# Fitting a minibinder to a DinB-like protein

A tryptophan sits among histidines on the helices of this bacterial DinB-like domain-containing protein, with methionine- and proline-bearing loops nearby. This site is the target of a 90-residue minibinder.

Target sequence: MTPESLVEELRASKEYFDRSSRCLQEEHSKFAPAEGMYTVAQQVAHAAQAVEWCVEGAFRPEGFDMDMEKAHAEVTRVTSLAEARAWMDRAYAKSMERIGSSTMEELQQRLPPGPVMGAVPRAAVVAAICEHTAHHRGALAVYSRLCGLKPPMPYMETEAG

Starting binder: MSLFFELAKSPSFQKQLEEAIKLLKEGKFDEFEELGFAKDLKRMIKSLAKNPKSPISKEMIKEIADLFGGSEELMEAIFKIFGLDYKDFK

This is the structural model for those sequences.
Amino acid sequence: MTPESLVEELRASKEYFDRSSRCLQEEHSKFAPAEGMYTVAQQVAHAAQAVEWCVEGAFRPEGFDMDMEKAHAEVTRVTSLAEARAWMDRAYAKSMERIGSSTMEELQQRLPPGPVMGAVPRAAVVAAICEHTAHHRGALAVYSRLCGLKPPMPYMETEAG
Amino acid sequence: MSLFFELAKSPSFQKQLEEAIKLLKEGKFDEFEELGFAKDLKRMIKSLAKNPKSPISKEMIKEIADLFGGSEELMEAIFKIFGLDYKDFK
């Protein structure tokens, strides 16, 4: 395990998310399967927020930001898929930079005890991000099908595609 | 679903929760307050207390209550320890 291999895990996670969800377009931004569910744009925004939340929480001395009302409001104000995708791009770029500029000693330092990622190495934040992004990628595949679209398989480009 | 509940992935989450419940039931409130679990919970609940009647605050407090088995007694104790009133969120 190296900082470079962790950055590659983040890069691959982002690629799979982008490929699987790219069939959704700006006109789908406000679609939600049911009342009370996040829209397409909000799903992407929430995924982007979670990337930033994880990395910031894993590195800052005060830990994870527990202001969930603020976190919710930041996501629900997003109405544009293009805005949400720009956020996702920035979140991954910042996370890859933060991880890539870290030493293995920093990444192996254990986080304080707690419910989020307590008592595990800081590097474990990469796995948490990738799993969470994959979870929301899966939700967006269902959203895509409900919109009458066929999401591409995430792990490789097809020759037709 | 909130960032907390989607990303509360500590491998020892269940063990931490069980220790928190045990300390509360035994009346060991100072020891409860020193747990990392309790410190994170306190920060979250205090943030929600800024808007106790909002839909997100009510939903999150219900999810927290579910962690404690839906126990009104435990939730009242937790809120009192944190200097809050659980009834404000009902």

All structures and outcomes here come from computation, not measurement. Each mutant is built on, and compared with, the best design so far: the incumbent.

## Around the target's loops

What do E6H, F37Y, D40Y and S47H do together? Predicted affinity is far lower, and no reliable pose emerges. Binder Glu6 had hydrogen-bonded to target His46, His132 and His136, while the other three positions touched the target's loops. No single mutation can be blamed.

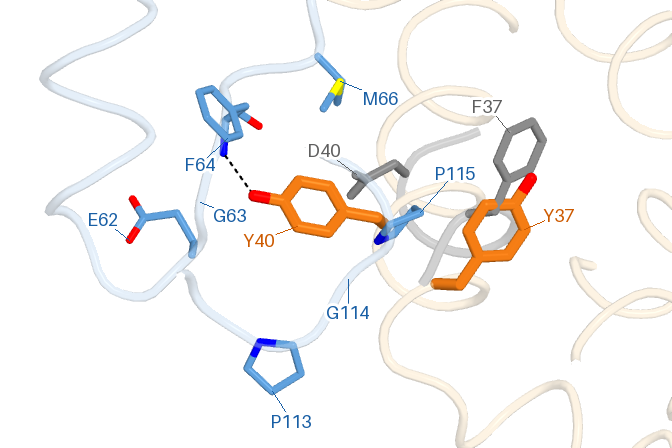
D40Y and F37Y near target Met66 and Pro115, with old side chains in gray, new ones in orange and target residues in blue. These views use one predicted model apiece and draw its polar contacts as dashes; only those that persist from model to model count as bonds in the text.

How does S10I fare? The modelled interface deteriorates sharply, leaving the binder's placement uncertain. In the incumbent, Ser10 forms backbone hydrogen bonds with target Pro115 and Val116. A bulky, branched side chain may prevent that close approach.

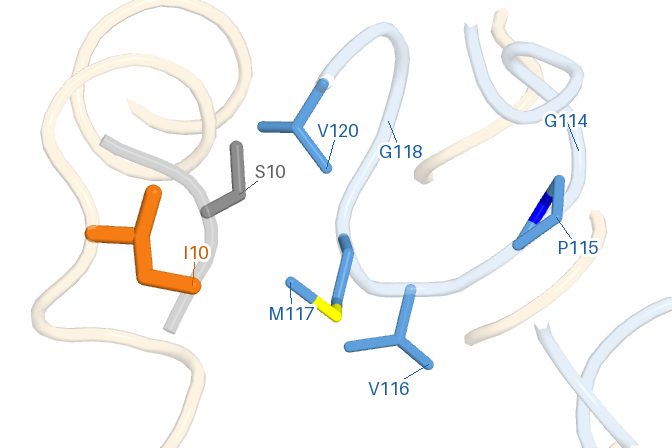
S10I beside target Gly114, Pro115 and Val116.

What about I56F, in the binder's fifth helix? Predicted affinity is higher. Isoleucine touched target Glu69 and His72; phenylalanine keeps both and reaches Met68. The ring's broader nonpolar surface probably outweighs a lost backbone bond between binder Lys9 and target Pro115. This mutant becomes the incumbent.

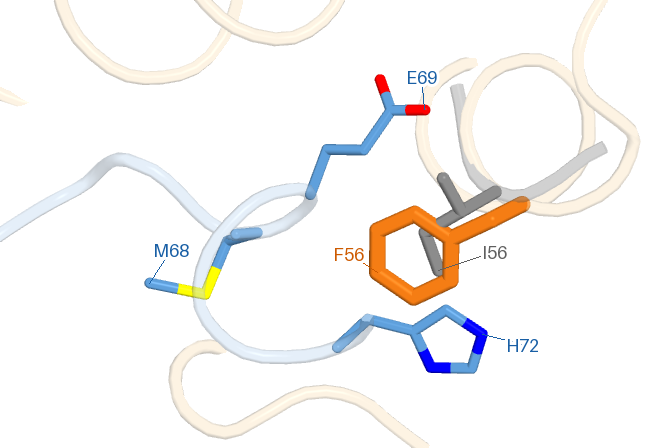
I56F with target Met68, Glu69 and His72.

Does R43K, in the fourth helix, matter? The modelled interface deteriorates. Both positively charged side chains rest against target Met66, so the cost may be indirect: binder Phe4 leaves target Val116, and binder Ser57 loses its hydrogen bond to target Glu69.

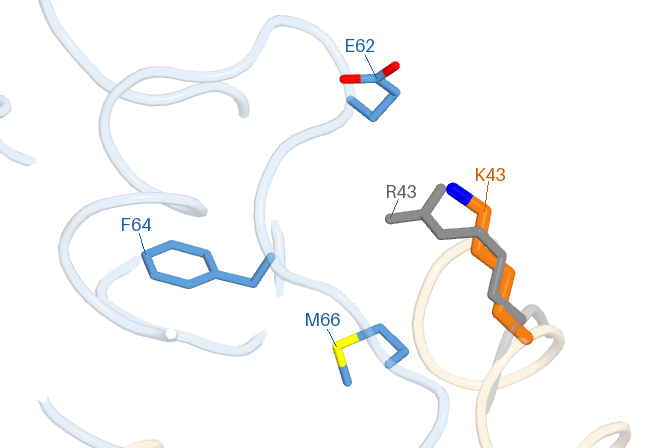
R43K near target Phe64 and Met66.

And D40A, a turn away? Predicted affinity is much lower. Alanine still touches target Met66 and Pro115, and binder Ser47 and Lys50 gain polar contacts. However, the binder's first helix loses its Leu3 contact with target Gln49 and its Glu6 bond to His46, which may matter more.

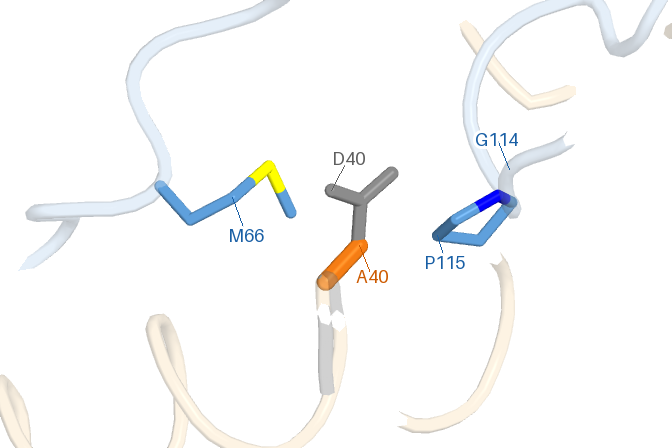
D40A with target Met66 and Pro115.

## The helical face and its edges

What happens with L3I? The modelled interface deteriorates markedly. Binder Leu3 spanned target His46, Gln49, Ala50, Trp53 and Met68; isoleucine keeps only Ala50 and Trp53, adding His132. Branching nearer the backbone seems to fit poorly, and binder residues 9 and 10 also lose backbone bonds to the target.

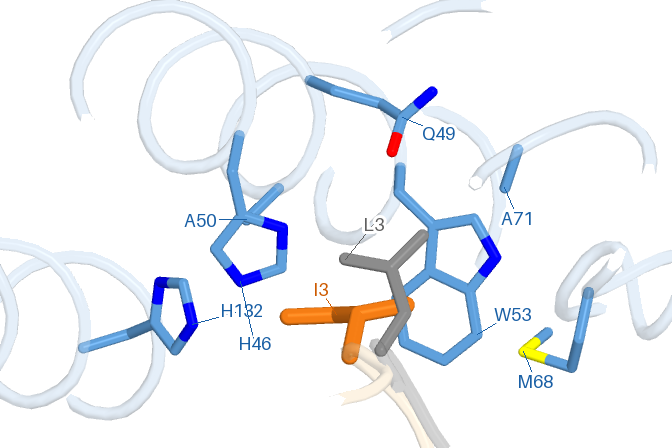
L3I among target His46, Ala50, Trp53, Met68 and His132.

Where does F56A lead? To far lower predicted affinity, with no dependable pose. A methyl group presumably cannot cover target Met68, Glu69 and His72 as the ring did.

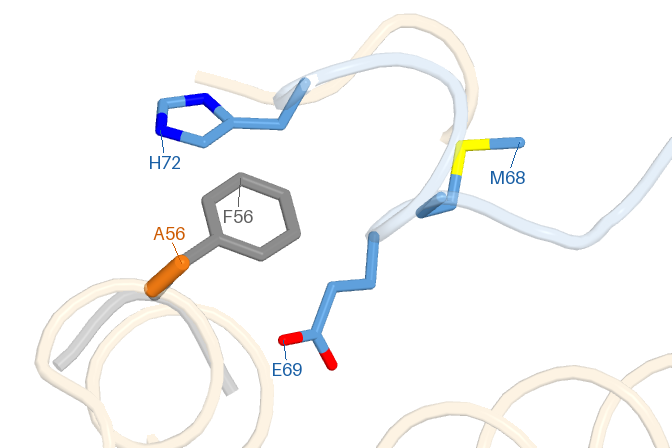
F56A beside target Met68, Glu69 and His72.

What is the effect of K9N, in the loop after the binder's first helix? Predicted affinity is lower. Lysine made a salt bridge to target Glu131 and a backbone bond to Val116. Asparagine, shorter and neutral, holds no lasting contact, suggesting that reach and charge both count.

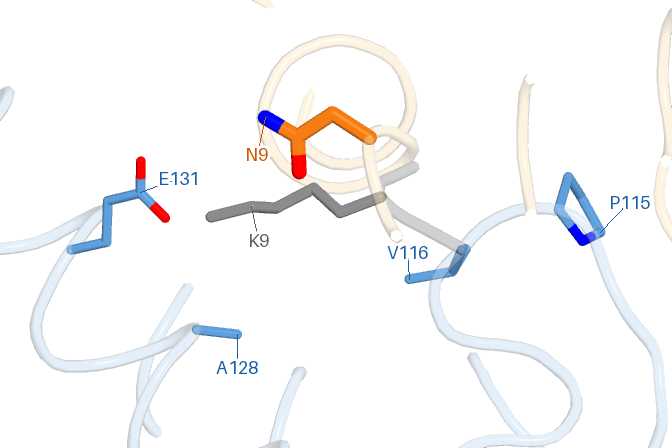
K9N near target Val116 and Glu131.

## Along the Met66 and Pro115 loops

How do G36D, D40A, R43K and S57A combine? The modelled interface improves greatly, and all four carry forward in the new incumbent. Binder Asp36 meets target Pro113, which glycine only grazed. Ala40 and Lys43 retain their positions' contacts, while Ala57 gives up serine's bond to target Glu69. Binder Ser10 gains a hydrogen bond to the target backbone at Gly114, as does Ser47 at Met68 and Glu69.

D40A and R43K each lowered predicted affinity alone, so context evidently matters, but no one mutation can take the credit.

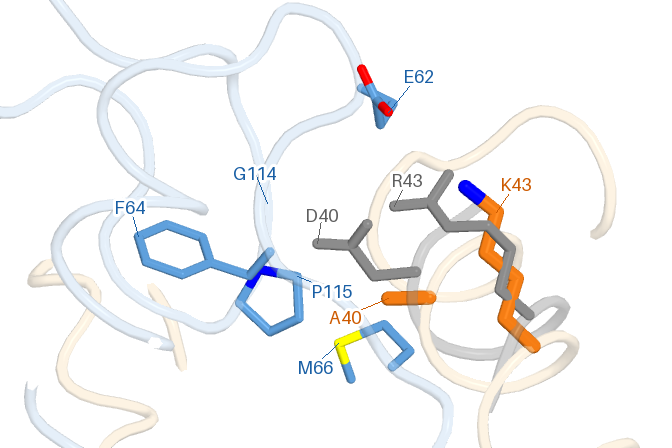
D40A and R43K near target Met66 and Pro115.

What comes of A8I, S10E, Q16R and F37K? Predicted affinity is far lower, and the pose cannot be trusted. All four binder positions lay along the target's Gly114–Val116 stretch, where Ser10 and Gln16 made hydrogen bonds. Added bulk and charge may suit this uncharged loop poorly, though the individual effects are unresolved.

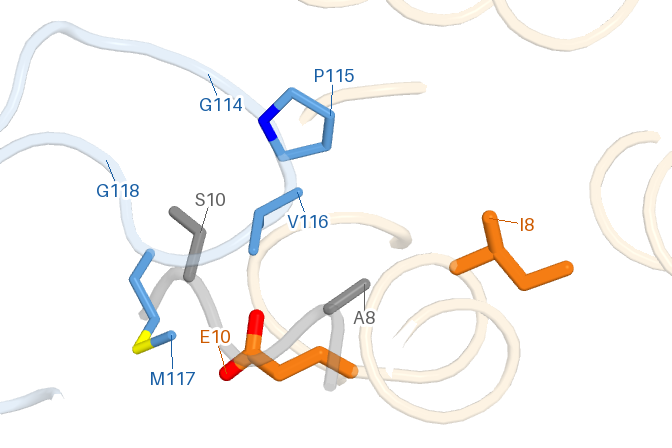
S10E and A8I near target Gly114 to Gly118, with the mutant overlaid on the earlier design's pose.

## The binder's first helix and following loop

What does L7F change? The modelled interface deteriorates. Phenylalanine keeps leucine's contacts with target Trp53, Cys54 and His132 and adds Ala50 and Ala128. Yet binder Lys9 and Ser10 lose hydrogen bonds to the Gly114–Val116 backbone, so the ring may gain its packing by displacing the neighboring binder loop.

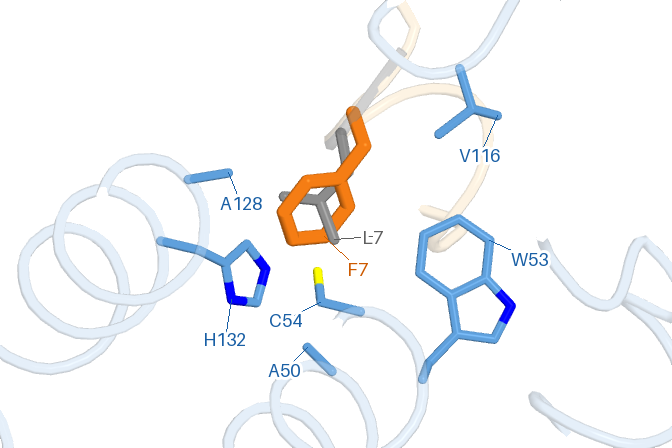
L7F among target Ala50, Trp53, Cys54, Ala128 and His132.

Does S12A make a difference? Predicted affinity is much lower. Binder Ser12 had no persistent target contact, and alanine merely brushes target Met117 and Gly118. Those contacts don't explain the drop, though binder Leu3 also moves from target His46, Gln49 and Ala50 toward Cys54 and His132.

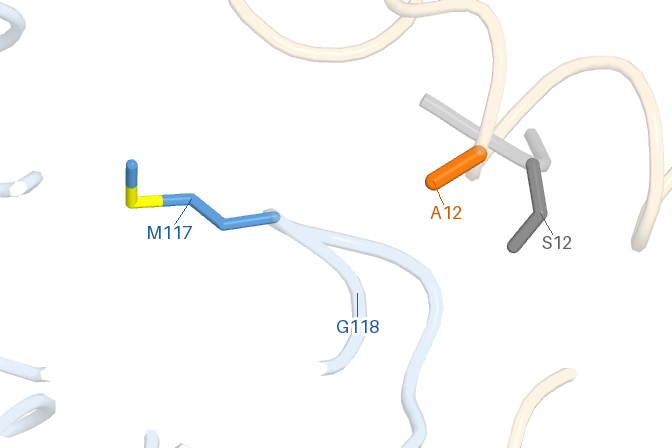
S12A beside target Met117 and Gly118.

What follows from E6S, K9S, K50R and F56L? The modelled interface deteriorates severely, and the binder shifts. The serines abandon the bonds to the target's histidines, Val116 and Glu131, while Leu56 keeps target His72 but loses Met68. Binder Arg50 adds a salt bridge to target Glu69 alongside Asp67, apparently too little compensation.

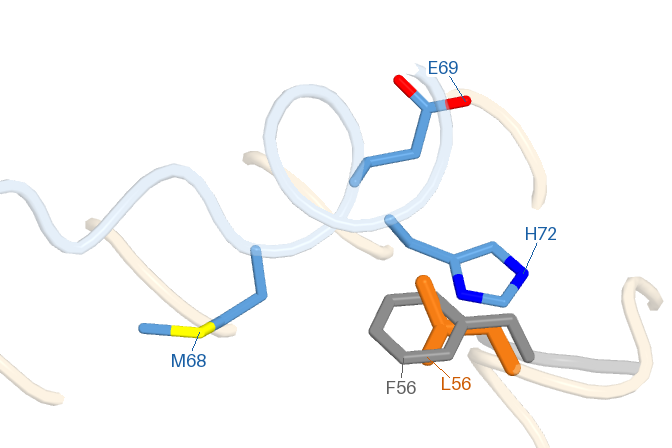
F56L with target Met68, Glu69 and His72.

And A8S, which adds one hydroxyl? Predicted affinity is far lower. Either residue only skims target Pro115 and Val116, but binder Ser10 loses its hold on Gly114 and Pro115. The polar group may alter how the binder's loop sits.

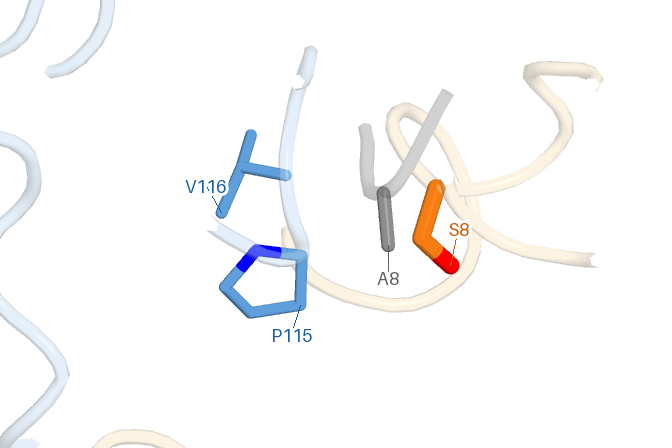
A8S beside target Pro115 and Val116.

How do L7D, K9S, F13M and Q16Y play out? The modelled interface deteriorates greatly, and the pose moves. Binder Asp7 and Ser9 make no stable target contacts, and Leu3 leaves target Trp53. Binder Met13 stays on target Pro115, while Tyr16 trades Gly114 for Pro113 and Ala119. A charge at nonpolar position 7 is a plausible culprit, but is not tested alone.

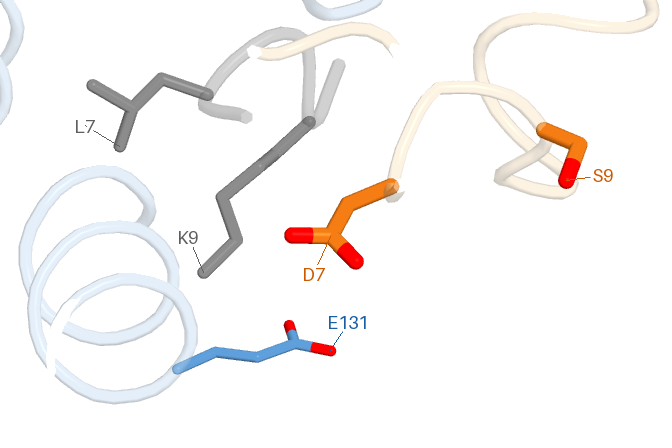
L7D and K9S with target Glu131, the old binder overlaid on the new pose.

## What this target wants

The best design carries G36D, D40A, R43K, I56F and S57A. Its interface is confidently modelled, and its predicted affinity is far higher than the starting binder's.

Final binder: MSLFFELAKSPSFQKQLEEAIKLLKEGKFDEFEELDFAKALKKMIKSLAKNPKSPFAKEMIKEIADLFGGSEELMEAIFKIFGLDYKDFK

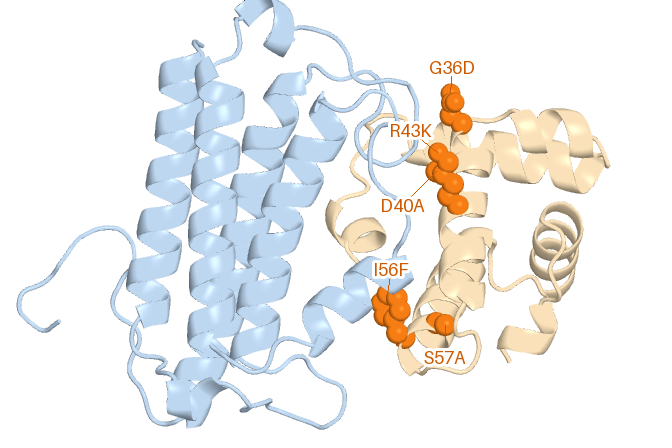
The final complex, with the target pale blue, the binder pale orange and side chains that differ from the start as orange spheres.

The predictions favor leucines at binder positions 3 and 7 against target Trp53, and phenylalanine at 56 against Met68 and His72. They favor lysine at 9, reaching target Glu131, and serine at 10, close against the Gly114–Val116 backbone. Binder Glu6 bonds to three target histidines, and Phe4, Phe13 and Phe37 gather around target Pro115, though none of these is tested alone.

The modelled results argue against extra bulk at binder positions 7 and 10, isoleucine at 3, shrinking 9 or 56, and even small changes to Ala8 and Ser12. Ala40 and Lys43 are favored only as a set with Asp36 and Ala57.